# Shaping a helical minibinder against a CENP-V/GFA domain

The target is a CENP-V/GFA domain-containing protein from Ponticaulis: MTDKITGSCLCGAVAYTATGPLHIMHHCHCRTCQKTHSSAFTTTVGVSWDGFDWTRGEEVVTFYESSPGKRRWFCPQCGSHLMADFAADKIRRLRVGCVDEGLTLKPDRHIWASHKADWFDFDDDLPRDAEGRPDW

We start from this 85-residue minibinder: GDDDDDGPGGPGSAAYRRRRRLRQLRRNYRHALKKIRYYREPIEILRAEYARTGSPETLRSINIAKRRLRRVIRLKRRTLRLIRQ

Predicted starting complex, target first:
Amino acid sequence: MTDKITGSCLCGAVAYTATGPLHIMHHCHCRTCQKTHSSAFTTTVGVSWDGFDWTRGEEVVTFYESSPGKRRWFCPQCGSHLMADFAADKIRRLRVGCVDEGLTLKPDRHIWASHKADWFDFDDDLPRDAEGRPDW
Amino acid sequence: GDDDDDGPGGPGSAAYRRRRRLRQLRRNYRHALKKIRYYREPIEILRAEYARTGSPETLRSINIAKRRLRRVIRLKRRTLRLIRQ
Repeated sequence: MTDKITGSCLCGAVAYTATGPLHIMHHCHCRTCQKTHSSAFTTTVGVSWDGFDWTRGEEVVTFYESSPGKRRWFCPQCGSHLMADFAADKIRRLRVGCVDEGLTLKPDRHIWASHKADWFDFDDDLPRDAEGRPDW
Repeated sequence: GDDDDDGPGGPGSAAYRRRRRLRQLRRNYRHALKKIRYYREPIEILRAEYARTGSPETLRSINIAKRRLRRVIRLKRRTLRLIRQ
């Protein structure tokens, strides 16, 4: 059974589909995620490199390359961040806040919990890694 | 309101809408240039992998990546034509 996820930006100019198996869904508390999303953390899920396609607004969407080979795709009209990819690892990670349909996986842990924003507290029973996870 | 500036060059005028569209098209064109580099990059990585492994799966991925690159190049060319209209 092939999972199919759809997502879109706030203004609707950009949309995507992602098909194929889902990989690792978690909450990331790192400073890059806090700044990129103006939030306490962001939740991401891995999707197939070849199964991700823009379905609307491919000519509009752009990215910020935060380090070599690491791109963070966003809609420049409304600011929504949709997906980041890591070419060397063949990983695409959806920012699940923009998902509209089809997400069947749940987060399995918090990563970079040692970098958690001082003004934010959470209380679920998920494992907390101080930094990145060893089991990518 | 949307209709309160009906003069030439106001927000509701054809001239204003054309200028706004041109600004968006020029932005899209600038972004297309870096997206072409982005879409070309996986092809080089996949070719190196294919040379090492001969994997049919890698060849299929190369073909997907080439199709995506051609699509972005076409979008860039279309954007340029619309700017020049």

The site combines strands and loops. Binder helix 1 lies against the target's strand residues T62, F63, R71, W73 and D85, while helix 2 faces an acidic stretch containing the target's D50, D53 and E58.

Every structure and ranking here comes from computation, and no affinity has been measured. Each variant is compared with the parent, the best design up to that point.

## 1. L75F

L75F ranks far below the parent. On binder helix 2, L75 rests against the target's E58, but with phenylalanine the complex cannot be modelled reliably. A rigid ring may fit poorly where a branched side chain sits.

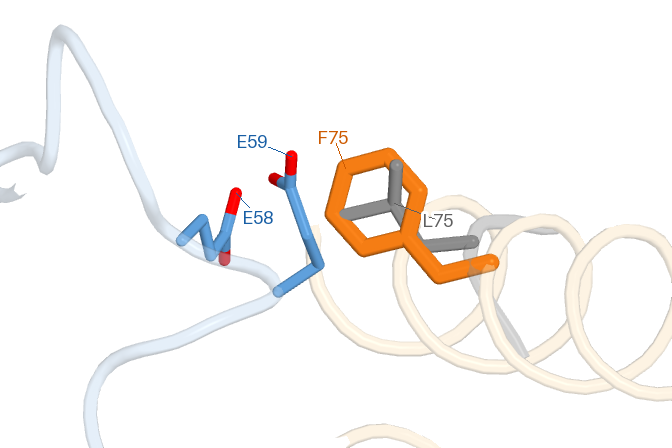
L75F beside target E58 and E59, with the old side chain gray, the new one orange and target residues blue. These views use one predicted model apiece and draw its polar contacts as dashes; a bond that most other predictions lack is treated as absent in the text.

## 2. R27Q/H31A/A32T

With R27Q/H31A/A32T, predicted affinity falls sharply. In the parent's helix 1, R27 touches target P76, H31 touches target T62, and A32 has no steady partner. The variant's placement is uncertain, and we cannot single out one mutation.

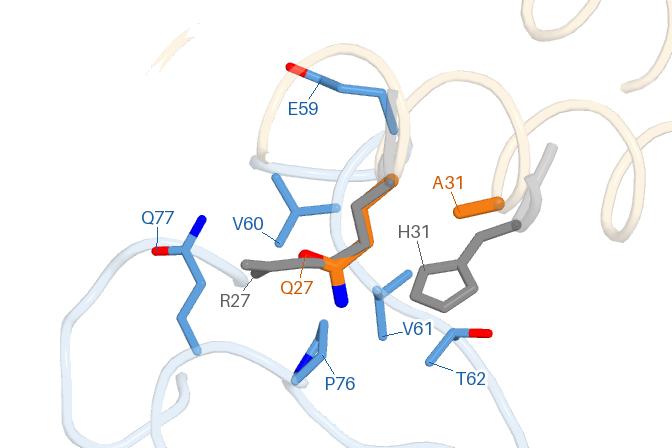
H31A and R27Q with target E59 to T62, P76 and Q77.

## 3. R26Q

R26Q ranks much lower, with no dependable binding mode. This mutation removes a charge from helix 1, but R26 has no steady target contact, so the contacts offer no explanation.

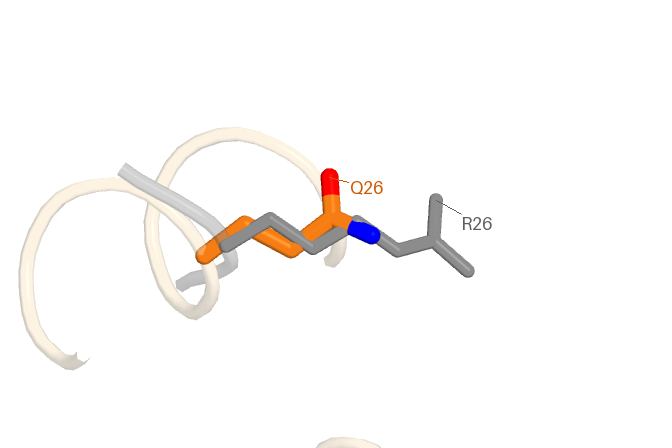
R26Q laid onto the parent's pose, with no target residue near enough to draw.

## 4. N28S

For N28S, predicted affinity drops steeply. N28, on helix 1, leans against the target's loop residue E59. Serine is still polar but shorter, so it may not reach; the model is too uncertain to tell.

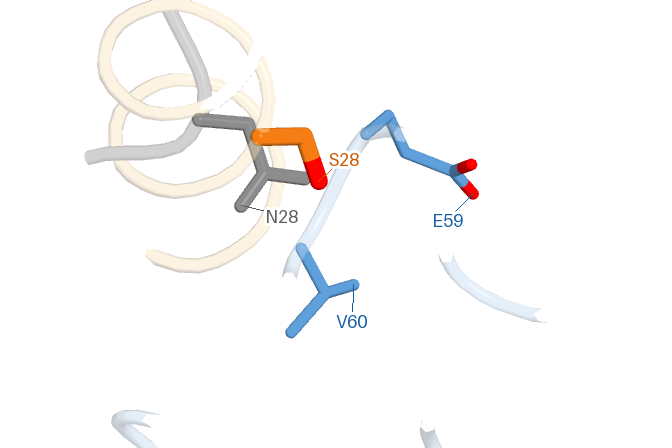
N28S on the parent's pose, beside target E59 and V60.

## 5. E41R

The charge reversal E41R ranks far lower, and its docking is unresolved. E41 on helix 1 forms a salt bridge with the target's R71. An arginine here probably turns attraction into repulsion, especially with binder R37 already nearby.

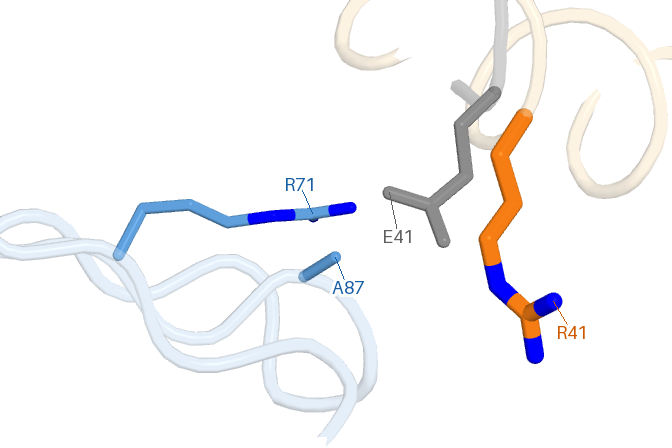
E41R on the parent's pose, with target R71 and A87.

## 6. K34G

K34G brings a large fall in predicted affinity and no reliable complex. From helix 1, K34 hydrogen-bonds to target T62 and the backbone of F63, and also lies against F63. Glycine has no side chain to do this, and it tends to destabilize helices.

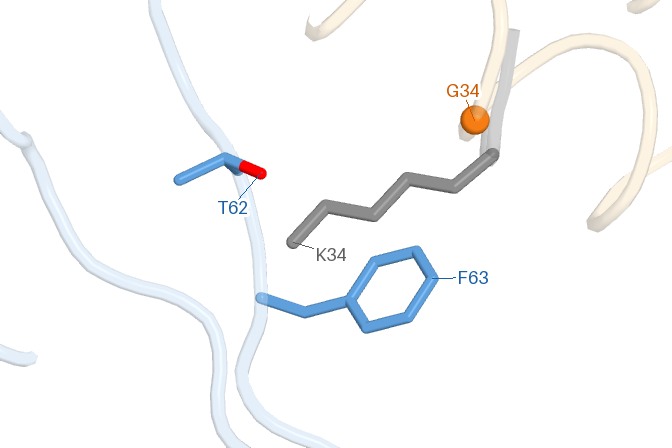
K34G with target T62 and F63.

## 7. K34M

K34M also ranks far lower and cannot be placed with confidence. Methionine is long and suits a helix, but it lacks lysine's hydrogen-bond-donating amine. Together with the glycine result, this suggests that the position needs its polar tip.

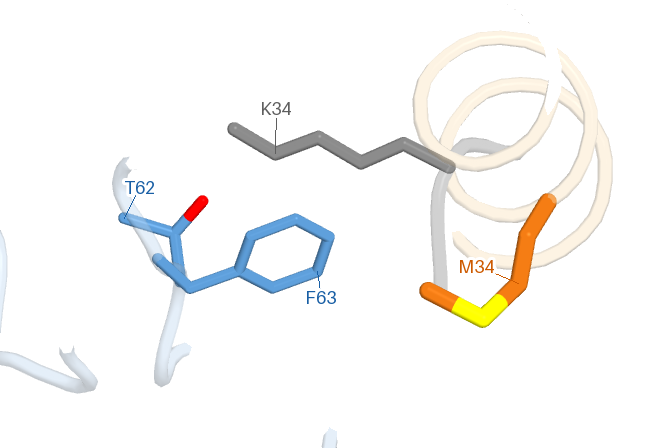
K34M with target T62 and F63.

## 8. H31F

Predicted affinity falls a long way with H31F. Histidine on helix 1 sits against the target's T62, whereas the phenylalanine variant finds no convincing position. A larger, nonpolar ring may crowd this part of the surface.

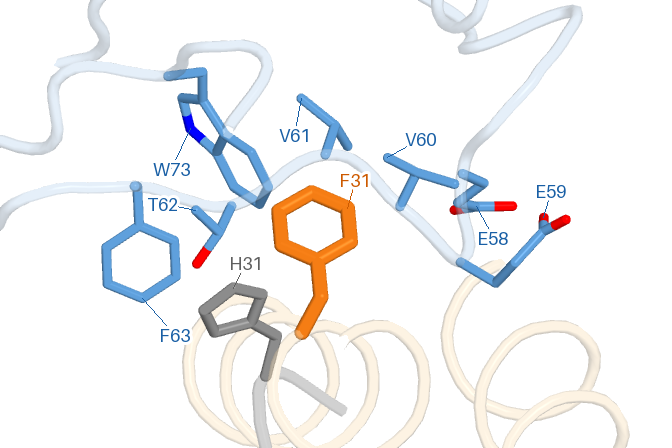
H31F on the parent's pose, with target E58 to F63 and W73.

## 9. D3E/H31A/P42R

D3E/H31A/P42R ranks much lower, without a trustworthy interface. Of the original residues, only H31 has a steady partner, target T62; D3 in the binder's N-terminal loop and P42 in helix 1 have none. The mutations arrive together, so the cause stays open.

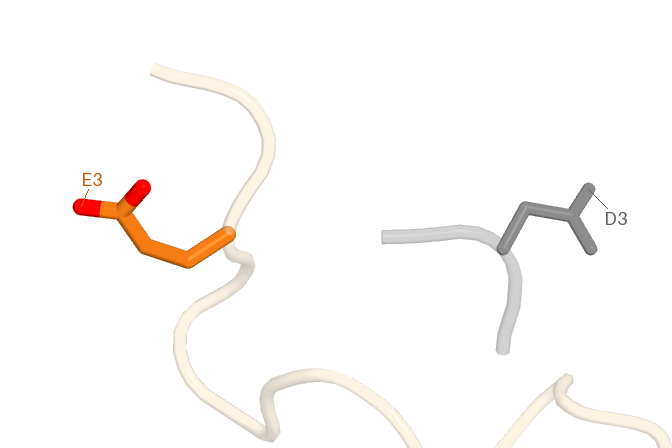
D3E on the parent's pose, with no target residue close enough to show.

## 10. D6T

D6T ranks higher and becomes the parent. It removes a negative charge from the binder's N-terminal loop, where neither aspartate nor threonine steadily touches the target. Elsewhere, binder P42 now meets target W49, and binder R68 gains a hydrogen bond to that tryptophan's backbone. These contacts may account for the gain, but they do not tell us how the mutation produces it.

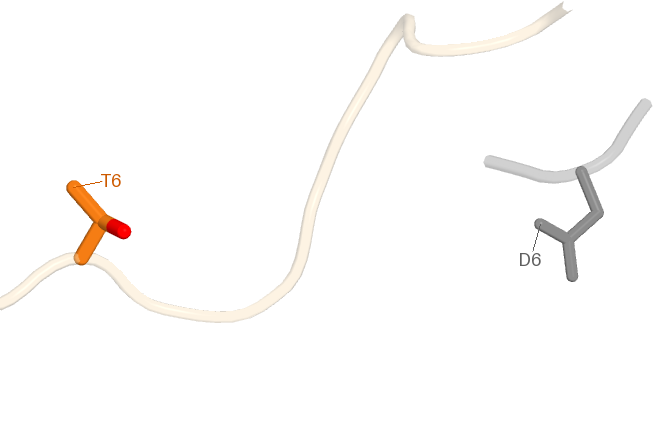
D6T with the old binder laid onto the new pose, and no target residue within drawing range.

## 11. K34P/R68F/L75E

Added to the D6T parent, K34P/R68F/L75E sends predicted affinity far down and leaves the docking uncertain. Proline removes K34's hydrogen-bonding amine and may distort helix 1. On helix 2, phenylalanine cannot reproduce R68's salt bridge to target D53 or its hydrogen bonds to the backbone of W49, D50 and F52. Glutamate at 75 would bring negative charge to target E58 and E59, where leucine rests. Any of these could contribute.

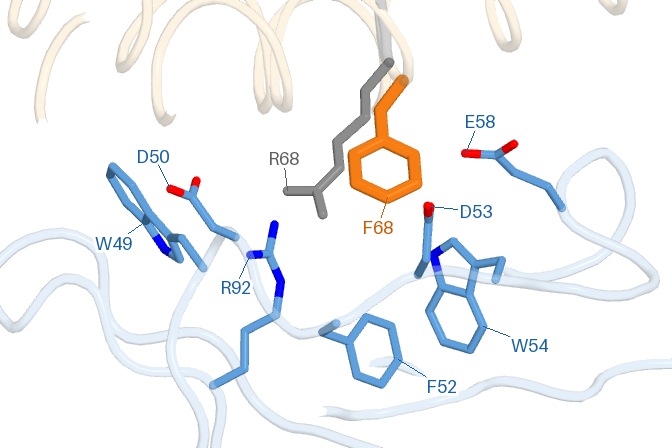
R68F on the parent's pose, with target residues including W49, D50, F52 and D53.

## 12. E49L

E49L ranks far beneath the parent, with no settled binding mode. The binder's E49, on helix 1, pairs with the target's K90. Leucine cannot form that salt bridge, a plausible reason for the loss.

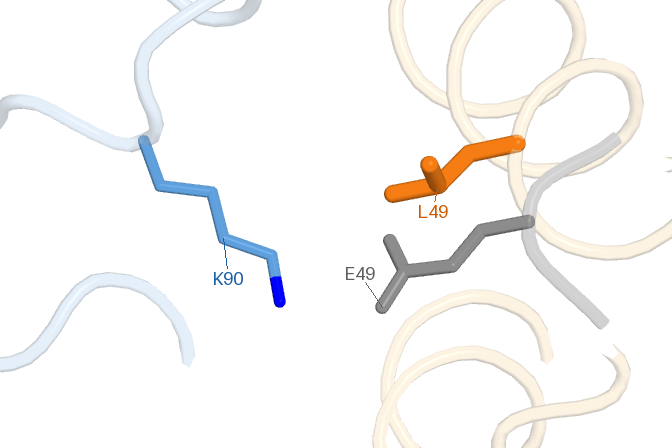
E49L beside target K90.

## 13. Q24R

With Q24R, predicted affinity is much lower and the complex is poorly defined. Arginine adds length and charge to helix 1, but the parent's Q24 has no steady target contact, leaving the result unexplained.

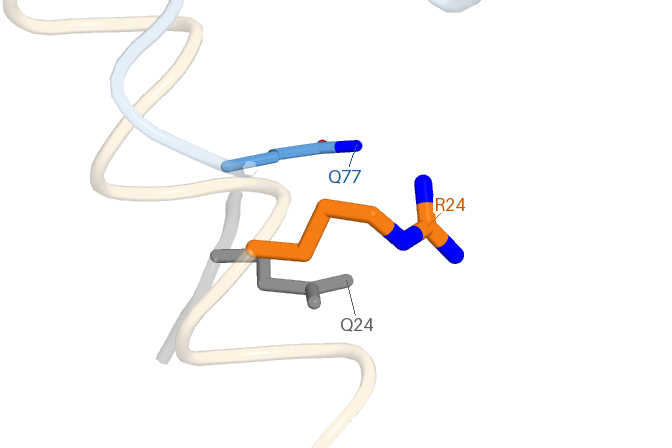
Q24R on the parent's pose, near target Q77.

## 14. E41V/R67I/R68T

E41V/R67I/R68T ranks far lower and yields no reliable placement. Valine gives up E41's salt bridge with target R71, and threonine is probably too short to replace R68 at target D53 and the nearby backbone. Binder R67 has no steady partner. All the replacements are β-branched, which helices generally disfavor, and we cannot separate their effects.

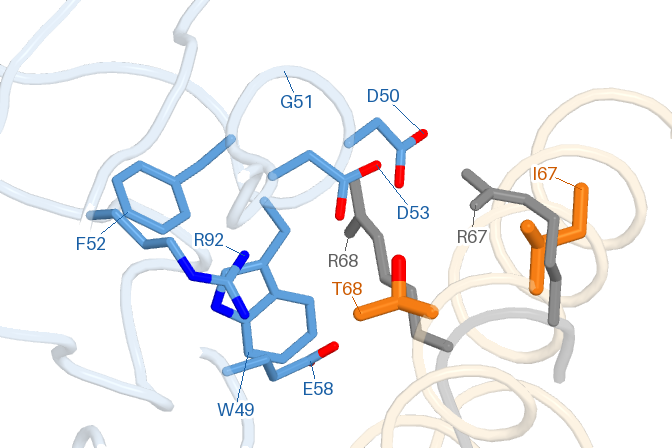
R68T and R67I on the parent's pose, with target residues including W49, D50, F52 and D53.

## 15. R27Q/H31A/P42R

With R27Q/H31A/P42R, predicted affinity rises sharply, and this variant becomes the parent. All these positions lie on helix 1. Where P42 only touches target W49, R42 lies against W49 and A87, forms a salt bridge with D50, and hydrogen-bonds to the backbone of A87 and D89. Arginine seems suited to this spot, with a long stem for the nonpolar surface and a charged tip for the oxygens.

Q27 settles against target P76, which R27 only grazes. A31 gives up histidine's hydrogen bond to target T62 and merely brushes E59 to T62.

Elsewhere, binder Q24 gains a hydrogen bond to target Q77, and binder Y38 now touches and hydrogen-bonds to W49. Hydrogen bonds are lost from binder K34 to target T62, from K35 to the E59 backbone, and from Y39 to W54.

No single mutation earns the credit. Each also appears in variant 2 or 9, which rank far lower, lack D6T and carry another mutation, so context seems to matter.

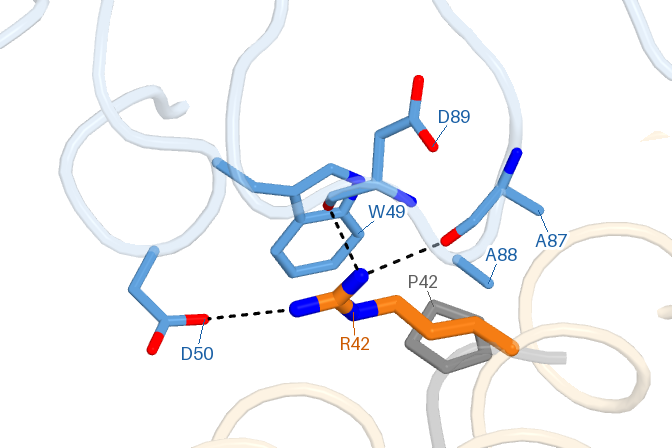
P42R with target W49, D50, A87, A88 and D89.

## 16. I45E

I45E ranks much lower than its parent, and its position on the target is uncertain. I45, on helix 1, covers the target's loop residue A88. Glutamate would put a charge against a methyl group, probably a poor trade for a hydrophobic contact.

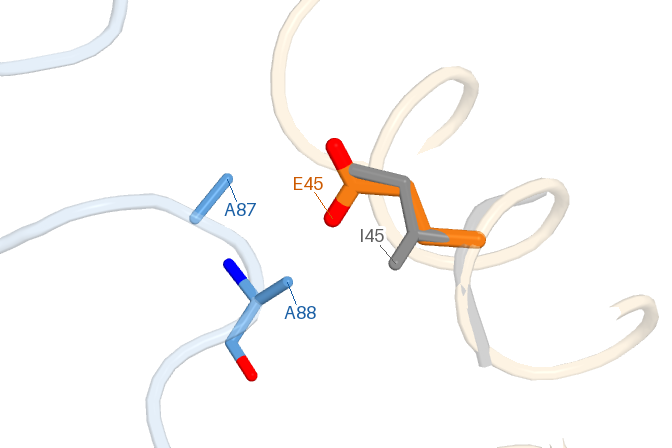
I45E on the parent's pose, with target A87 and A88.

## What this target wants

The best design is variant 15, carrying D6T/R27Q/H31A/P42R. It ranks far above the start and has a confidently predicted interface: GDDDDTGPGGPGSAAYRRRRRLRQLRQNYRAALKKIRYYRERIEILRAEYARTGSPETLRSINIAKRRLRRVIRLKRRTLRLIRQ

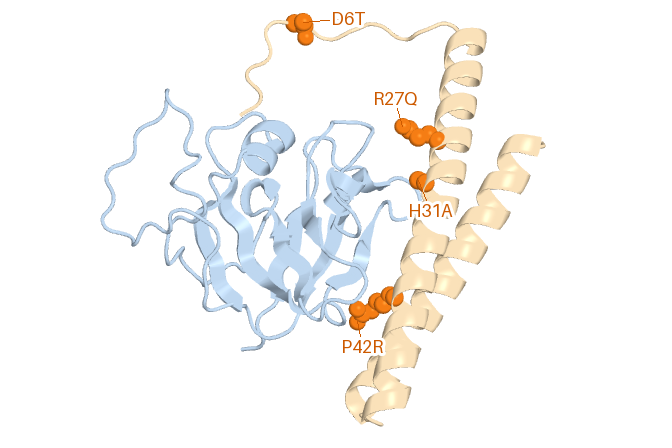
The final complex, with the target pale blue, the binder pale orange and side chains changed from the start as orange spheres.

On helix 1, the predictions favor lysine at 34 for the target's F63 backbone, glutamate at 41 for target R71, and a hydrophobic residue at 45 for target A88. They also favor arginine at 42, reaching target W49, D50 and the A87 to D89 loop, at least alongside Q27, A31 and T6. Binder Y38 nestles among target W49, F63 and W73 and hydrogen-bonds to D85 and R92, while binder K35 binds the E58 and V61 backbone; neither is varied here.

On helix 2, the models favor positive charge facing the acidic stretch: binder R68 pairs with target D53, and binder R71 with D53 and E58. Leucine suits position 75. The case for these arginines rests mainly on their contacts, since R68 changes only in combinations and binder R71 never does.

The predictions argue against phenylalanine at 31 or 75, shortening N28, removing the amine at 34, reversing the charge at 41, placing a charge at 45, or putting leucine at 49. Finally, residues without steady contacts cannot be assumed neutral: R26Q and Q24R rank far lower, while D6T ranks higher.